The target was TNF alpha induced protein 8 like 2 from Pelobatoidea, possibly a single domain of it.

Target sequence: MEHFSSKDLALQAQKKILSRVATKSMVNMFIDETSSEVLDELYRVSKEYTKNKTESQKVIKNLIKVAVKIGVLYRHNRFSPEELVLAEDFKNKLHNGAMTAISFYEVEFTYEKEELPRILMECKNLLLRLVEKHLTPKSLGRIQHVFNHFADQEMLSQLYNPKGELRPHLQKICHGMNKLIDEGKL

Starting antibody Fv, numbered sequentially along the heavy (H:) and light (L:) chains: VH: QVQLKESGPGLVAPSQSLSITCTVSGFSLTRSLVHWVRQPPGKGLEWLGMMYGSGKTFYNSALKSRLSISKDNSKSQVFLKMNSLQTDDTAMYYCASKSRGLPPYMHYWGQGTSVTVSS VL: DIVMTQSPSSLAMSVGQKVTMNCKSSQSGPEARRVALKLAWYQQKPGQSPKLLIYFLSNRASGVPDRFIGSGSGTDFTLTISSVEAEDLADYFCQQGHEPPYTFGGGTKVEIK

This is the structural model for those sequences.
């Protein structure tokens, strides 16, 4: 039985995308161990909530493909000055979204069901604007798929339920996000 | 809209107990966080403690032996009790609650209630 | 408990001048960055309750003008008012949001000449 691994999917996506780019300098864009662990937990949350292994693998695969493609665009200076402002806005929104998500976990009984979906939609819209002139409609569709999937208010409410079955996954996700934030990577 | 209002005794003798009531509206005490803060005249802010929606409490370490926080969910009230008052407990006392999406920060504040500890 | 130390205790500025005030955390080492990332600033105008101004180190709360800028690294944090206005007459307090007790700094009083 094949084991799901975000690390392996990231390596495969990097190899495929690199084969279409003149430079081989993408090796350092591999998602690190902490990021891989967070992605594996996101997979487990999606699988347990949806009861759909195939869809859950697809959404994580699409997330990884999008992350690699954005990394390639940034590393190769493909963004205009105006787009670099959008990129900074996106980075800041994602960082503050992660801080908010961690706060809802760390400060008991403060979870607000509308907030994380709203933040995710804002991140989606910024990211789409950032890459709309650079990526194909198929890749834009992957961005929509990932953000719409995780902006599910019911799934997030079950994830944040202190007595819920998904709570151990939330703990690991928040631990990983805290570590990434401490390292300046998120 | 979120509102908080403190109500207290005004004047209290040394060695007595202080009781202040925070009446809230616009949110449920079972799902929110309430802080208590005081400010001596002309001085800075001092965090006193907080209560989660669950009823779990945390207190200022230096004052912990003299403080208790409780609530009545049906009346939308949070209570601060402080024992063994001294004159240096004279201050404006505030209750405050979090903003949407911003725990543990204090976005909504009451107007405060003045407490003077004097003979 | 994490001690927050502010300086200066007071300052006076003319309208249009840049105001800079500092806040320092007693938390060094690996946890210092977590304290920094959760730093908040409050504004308290004369006769009023405090108002949340900055959260998560550098984010302005809703309705806070762009002239208010929070920044910092390590254990040292700064609130800057890029061009002070008469309405900015207030006491300013930093607060760590990392762990209870959520301690405040001693405050900086800003006066307008």
């Amino acid at each position: 039985m094949e084991h799901f691994s975000s690390k392996d999917l990231a390596l495969q996506a990097q190899k495929k995308i690199l084969s279409r780019v003149a430079t081989k300098s993408m090796v350092n864009m591999f998602i690190d161990e902490t990021s891989s662990e967070v992605l594996d937990e996101l997979y487990r949350v999606s699988k347990e909530y949806t009861k759909n292994k195939t869809e859950s693998q697809k959404v994580i695969k699409n997330l990884i493909k999008v992350a690699v493609k954005i990394g390639v665009l940034y590393r190769h200076n493909r963004f205009s000055p105006e787009e670099l402002v959008l990129a900074e806005d996106f980075k800041n929104k994602l960082h503050n979204g992660a801080m908010t998500a961690i706060s809802f976990y760390e400060v008991e009984f403060t979870y607000e069901k509308e907030e994380l979906p709203r933040i995710l939609m804002e991140c989606k819209n910024l990211l789409l604007r950032l890459v709309e002139k650079h990526l194909t409609p198929k890749s834009l569709g992957r961005i929509q798929h990932v953000f719409n999937h995780f902006a599910d208010q019911e799934m997030l409410s079950q994830l944040y339920n202190p007595k819920g079955e998904l709570r151990p996954h939330l703990q690991k996700i928040c631990h990983g996000m805290n570590k990434l934030i401490d390292e300046g990577k998120l | 809209q979120v509102q908080l209002k403190e109500s207290g005794p005004g004047l209290v003798a040394p060695s007595q107990s202080l009781s202040i009531t925070c009446t809230v509206s616009g949110f449920s005490l079972t799902r929110s966080l309430v802080h208590w803060v005081r400010q001596p005249p002309g001085k800075g802010l001092e965090w006193l403690g907080m209560m989660y929606g669950s009823g779990k409490t945390f207190y200022n370490s230096a004052l912990k032996s003299r403080l208790s926080i409780s609530k009545d969910n049906s009346k939308s009230q949070v209570f601060l009790k402080m024992n063994s008052l001294q004159t240096d407990d004279t201050a404006m006392y505030y209750c405050a609650s979090k903003s949407r999406g911003l725990p543990p920060y204090m976005h909504y504040w009451g107007q405060g209630t003045s407490v003077t500890v004097s003979s | 408990d994490i001690v927050m130390t502010q300086s200066p205790s007071s300052l006076a500025m003319s309208v249009g001048q840049k105001v800079t005030m500092n806040c320092k955390s007693s938390q060094s080492g690996p946890e210092a960055r977590r304290v920094a990332l959760k730093l908040a600033w409050y504004q308290q105008k004369p006769g009023q309750s405090p108002k949340l101004l900055i959260y998560f180190l550098s984010n302005r709360a809703s309705g806070v003008p762009d002239r208010f800028i929070g920044s910092g690294s390590g254990t040292d944090f700064t609130l800057t008012i890029s061009s002070v206005e008469a309405e900015d007459l207030a006491d300013y307090f930093c607060q760590q949001g990392h762990e209870p007790p959520y301690t405040f700094g001693g405050g900086t009083k800003v006066e307008i000449k």

All structures and binding outcomes described here were computed predictions, and none was measured.

The first variant, H:Y52K/H:G101D, was expected to reduce affinity greatly. In the starting design, H:Y52 in CDR-H2 lay against the target loop residues V107 and E108, and the backbone of H:G101 in CDR-H3 hydrogen-bonded to target E112. The variant could not be placed reliably. Losing the aromatic surface or bringing a carboxylate near E112 might each have been responsible. The starting design remained the template.

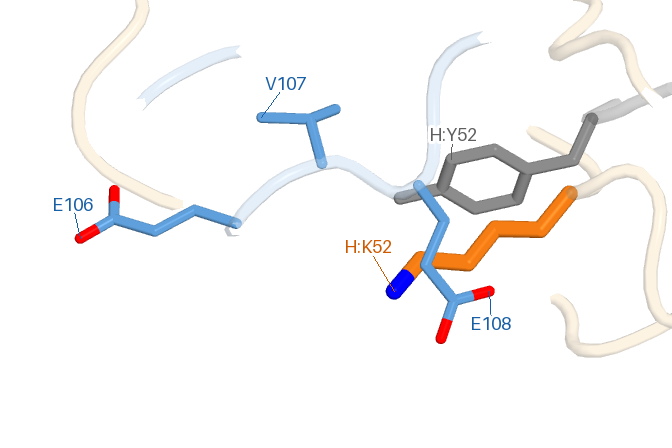
H:Y52K beside target E106, V107 and E108, with the old side chain gray, the new one orange and target residues blue. Each close-up shows one of several predicted models, with close polar atoms joined by dashes; some don't hold up in repeat predictions, and the text doesn't count them.

H:K98N/L:K38R was expected to enhance affinity. In CDR-H3, H:K98 had rested on T110 and formed a salt bridge with E112, whereas asparagine only grazed T110. In CDR-L1, L:R38 preserved the lysine's packing on M99 and its salt bridge with E106. Arginine's broader charged group may have suited this site, although the gain could not be assigned to either substitution. The salt bridge from H:K98 was evidently dispensable in this pairing, and the variant became the template.

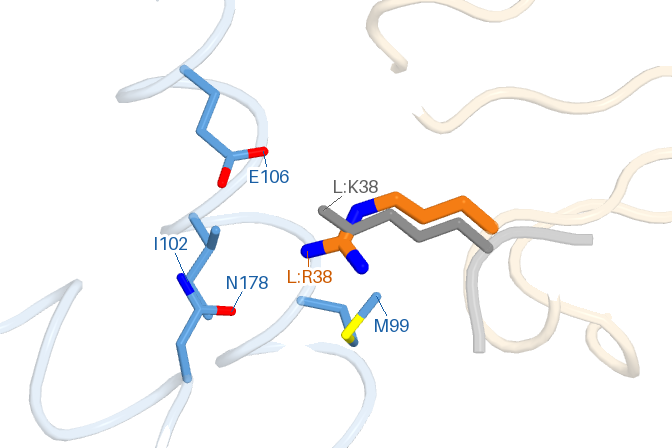
L:K38R with target M99, I102, E106 and N178.

Predicted affinity rose again with H:R31S, which was carried forward. The CDR-H1 arginine had only brushed F109, T110 and Y111, and serine kept slight contact with F109 and T110. The notable change was next door, where H:S32 gained a backbone-to-backbone hydrogen bond with F109. Removing a long, poorly engaged side chain plausibly let the two loops settle together.

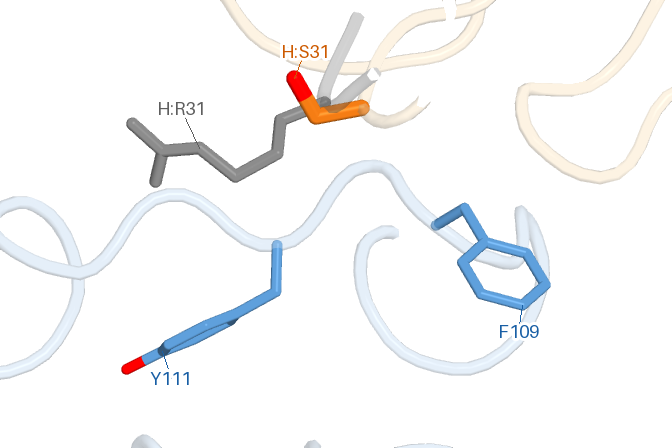
H:R31S near target F109 and Y111.

L:F56I was expected to weaken binding severely. The CDR-L2 phenylalanine had packed against M99 and T100 on a target helix, and with isoleucine no dependable complex emerged. Since both residues are hydrophobic, the result suggested that the flat ring offered a reach or shape that a branched aliphatic side chain could not supply. The template was kept.

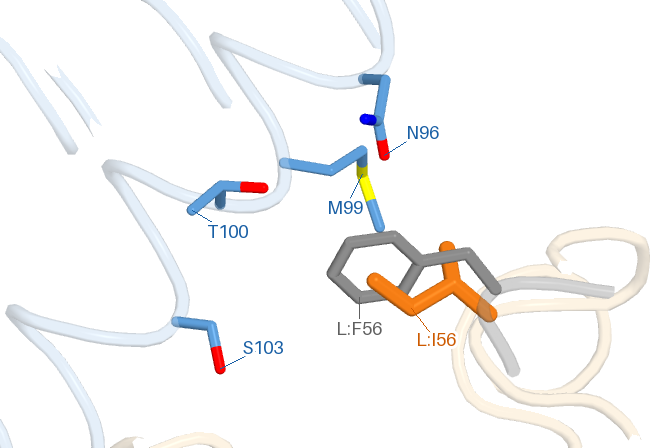
L:F56I overlaid on the template's pose, with target N96, M99, T100 and S103.

A large loss of affinity was predicted for H:S32T/H:L102K, which was set aside. In the template, H:S32 made the backbone hydrogen bond to F109, while H:L102 in CDR-H3 sat against T100 and F104. The variant's binding mode was unresolved. Threonine's branch could have disturbed the close backbone approach, and lysine placed a charge at a largely nonpolar contact, but this pair alone could not distinguish the two effects.

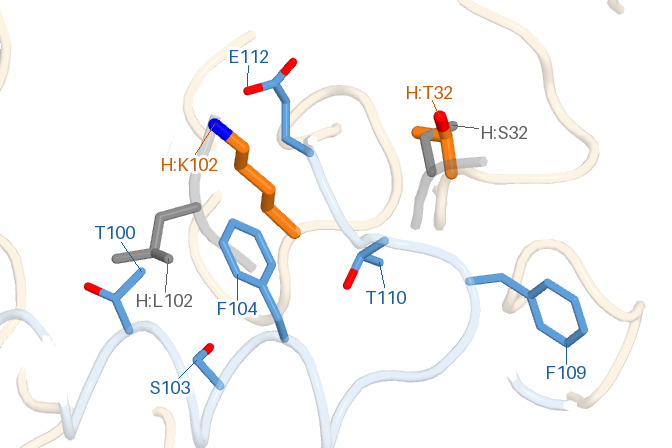
H:L102K and H:S32T overlaid on the template's pose, with target T100, S103, F104, F109, T110 and E112.

L:L37M/L:Y102F was also expected to lower affinity sharply. L:L37 in CDR-L1 had contacted the target's H95 and M99, and methionine kept M99 while exchanging H95 for I181. In CDR-L3, L:Y102 had been in marginal contact with V107, and phenylalanine made no consistent contact. These modest shifts did not explain so large a loss, and neither substitution was retained.

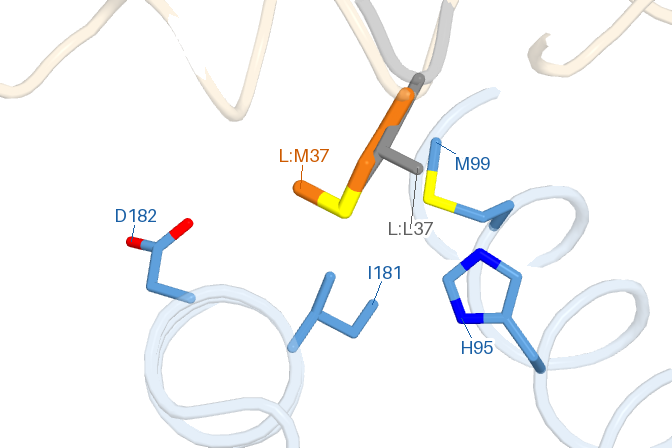
L:L37M among target H95, M99, I181 and D182.

With H:R100K, expected affinity was essentially unchanged. Neither arginine nor lysine at this CDR-H3 position engaged the target steadily, which probably explained the tolerance. Elsewhere, L:R38 lost a hydrogen bond to N178 without evident cost. The template kept its arginine.

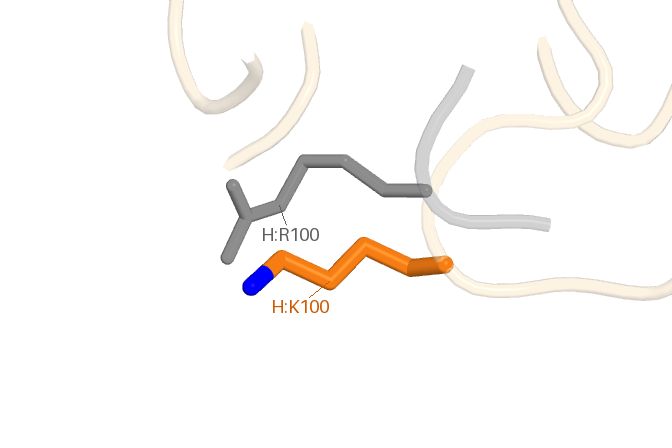
H:R100K, with no target residue near enough to be drawn.

The combination H:Y52I/L:Y102I was expected to reduce affinity substantially and was not adopted. It removed both the ring lying on V107 and E108 and the ring that skimmed V107, and no credible pose resulted. Both tyrosines may have helped enclose this target loop. However, each had only been replaced alongside another substitution, so neither was shown to be essential by itself.

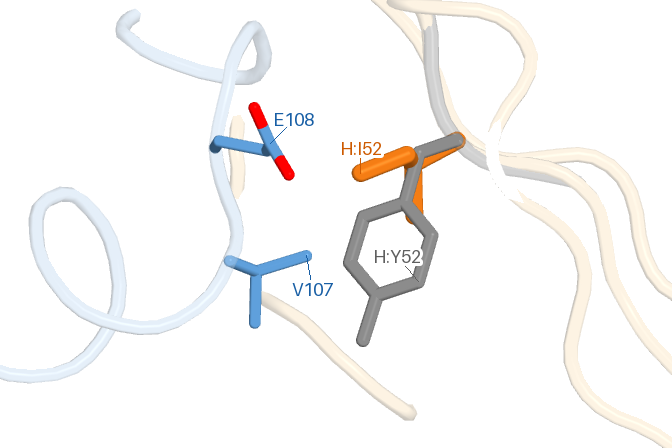
H:Y52I overlaid on the template's pose, with target V107 and E108.

For L:R34H, the prediction was a steep fall in affinity. The CDR-L1 arginine had packed on N178 and formed a salt bridge with D182, on another target helix. Histidine is shorter and mostly neutral, so it probably could not sustain that pairing, and the variant had no well-defined position on the target. L:R34 stayed.

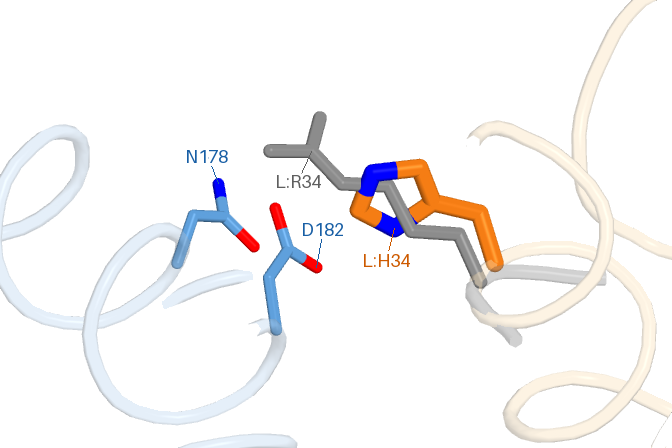
L:R34H overlaid on the template's pose, with target N178 and D182.

L:N59R was expected to diminish affinity considerably. The CDR-L2 asparagine had hydrogen-bonded to N96. Arginine instead packed on M99, formed a salt bridge with E106 and hydrogen-bonded to N178, but did so in a different pose of the antibody. These were the partners of L:R38 in the template, suggesting that attractive local contacts had come at the expense of a better overall arrangement. The substitution was dropped.

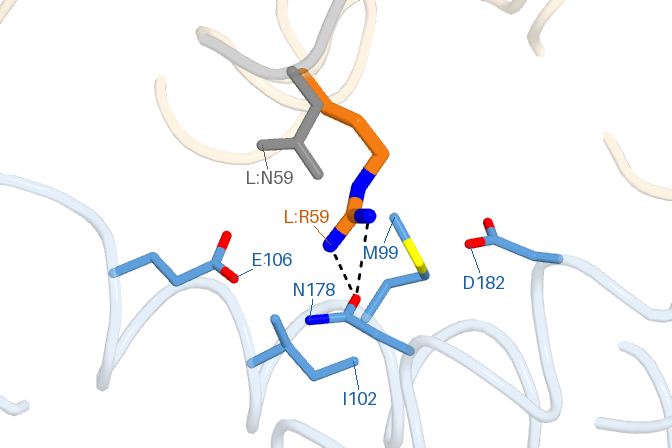
L:N59R with the earlier binder overlaid on the new pose, beside target M99, I102, E106, N178 and D182.

Much weaker binding was expected from H:P103Y. This CDR-H3 proline nestled among S103, F104, V107 and T110, and its backbone hydrogen-bonded to S103. Tyrosine yielded no trustworthy complex, probably because it neither matched this snug site nor constrained the loop as proline did. The template was unchanged.

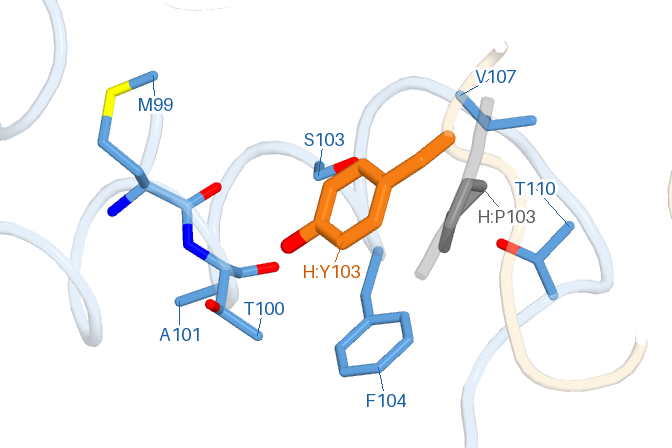
H:P103Y overlaid on the template's pose, with target M99, T100, A101, S103, F104, V107 and T110.

H:L102K/L:L37N was expected to enhance affinity, and it became the template. Where leucine had packed on T100 and F104, H:K102 packed on and hydrogen-bonded to T100 and formed a salt bridge with E115, despite the like charge of R118 nearby. L:N37 kept contact with M99 but not with target H95. New hydrogen bonds also linked the H:R100 backbone to E112, L:R33 to the D182 backbone and framework residue L:Y55 to N96.

Lysine's long aliphatic stem and terminal charge plausibly suited this mixed surface, although neither substitution was isolated. Its earlier failure alongside H:S32T therefore pointed to the threonine, or to a need for L:N37 as a partner.

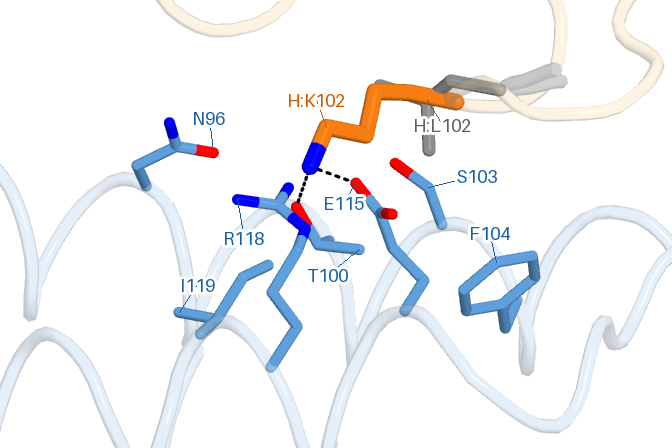
H:L102K with target N96, T100, S103, F104, E115, R118 and I119.

Affinity was expected to drop markedly with H:P103H/L:R34K, which was discarded. The variant replaced both the proline seated between S103 and T110 and the arginine engaging N178 and D182, and it could not be positioned with confidence. Lysine preserved the positive charge, but the simultaneous loss of proline left open whether it could stand in for arginine.

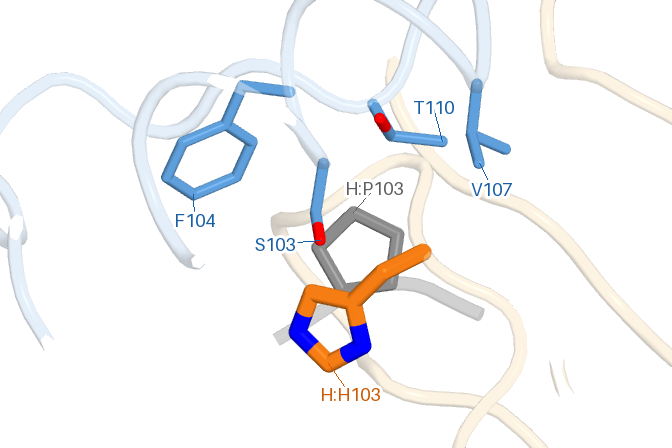
H:P103H overlaid on the template's pose, with target S103, F104, V107 and T110.

H:G101F/H:P104D was predicted to reduce affinity strongly. Both original CDR-H3 residues made only glancing contacts, H:G101 with F104 and E112 and H:P104 with V107, yet the variant lacked a reliable pose. Glycine and proline may have mattered chiefly by shaping the loop that presented H:K102 and H:P103. Both were kept.

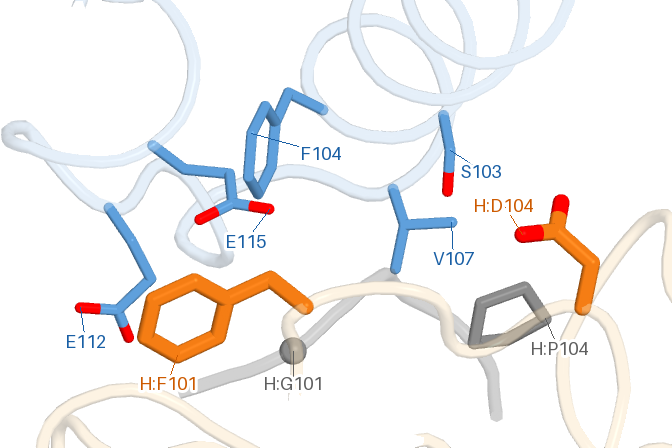
H:G101F and H:P104D with target S103, F104, V107, E112 and E115.

The pair H:P103S/L:R34E was expected to cost a great deal of affinity and was not pursued. Serine gave up the ring that packed on S103, F104, V107 and T110, while glutamate put a negative charge where arginine had paired with D182. No convincing complex was obtained, and either change could have accounted for this. Because a small residue could not simply be blamed for crowding, proline's rigidity remained a plausible common thread at H:103.

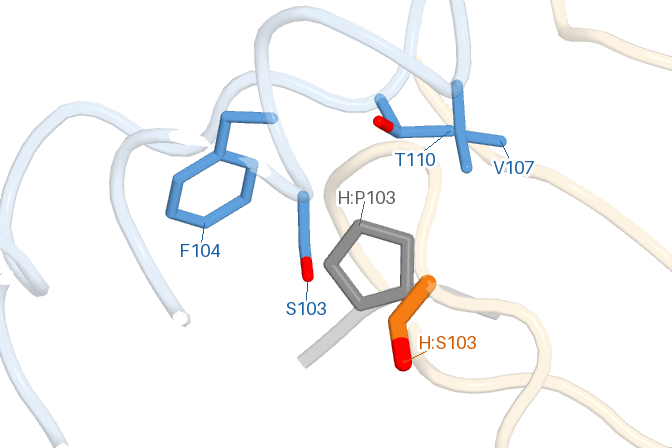
H:P103S overlaid on the template's pose, with target S103, F104, V107 and T110.

H:L33I/L:R33K was expected to leave affinity about the same. In CDR-H1, isoleucine packed on V107 and T110 as leucine had. In CDR-L1, lysine reproduced the arginine's packing on D182 and its hydrogen bond to that residue's backbone. Conserving the chemistry apparently sufficed at both positions, and the template was retained.

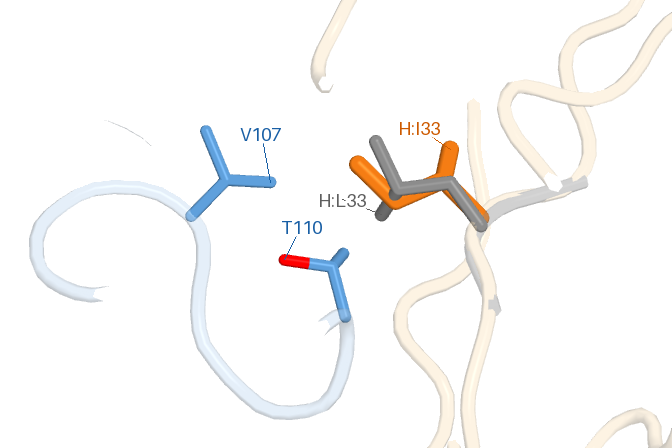
H:L33I against target V107 and T110.

The best design overall thus carried H:R31S/H:K98N/H:L102K/L:L37N/L:K38R. Its interface was modelled with confidence, and it was expected to have much higher affinity than the starting antibody.

Final sequence: VH: QVQLKESGPGLVAPSQSLSITCTVSGFSLTSSLVHWVRQPPGKGLEWLGMMYGSGKTFYNSALKSRLSISKDNSKSQVFLKMNSLQTDDTAMYYCASNSRGKPPYMHYWGQGTSVTVSS VL: DIVMTQSPSSLAMSVGQKVTMNCKSSQSGPEARRVANRLAWYQQKPGQSPKLLIYFLSNRASGVPDRFIGSGSGTDFTLTISSVEAEDLADYFCQQGHEPPYTFGGGTKVEIK

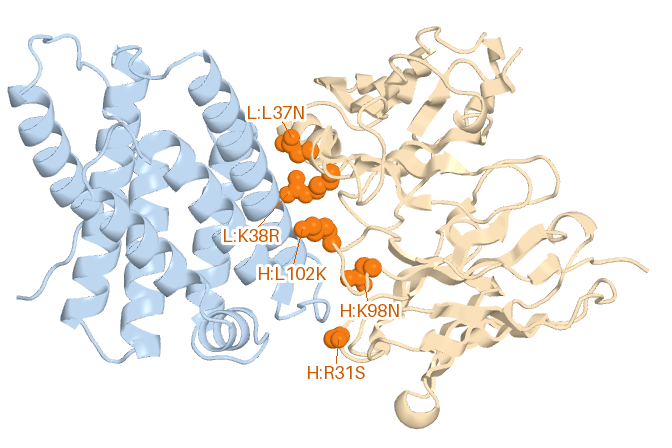
The whole final complex, with the target pale blue, the binder pale orange and side chains differing from the start as orange spheres.

Taken together, the predictions favored a binder with proline at H:103, seated against target S103, F104, V107 and T110, and an aromatic ring at L:56 over M99 and T100. They favored long basic side chains facing the target's acidic residues: L:R34 at D182, L:R38 at E106 and, when accompanied by L:N37, H:K102 at E115. Along the target loop, the preferred arrangement had small residues at H:31 and H:32, allowing backbone pairing with F109, and leucine or isoleucine at H:33. Arginine and lysine appeared interchangeable at H:100 and L:33.

The predictions argued against replacing H:P103, exchanging L:F56 for isoleucine or L:R34 for histidine, and introducing arginine at L:59, where added contacts came with a changed pose. More tentatively, since these were altered only in pairs, they favored preserving H:S32, the tyrosines H:Y52 and L:Y102, and the likely loop-shaping residues H:G101 and H:P104.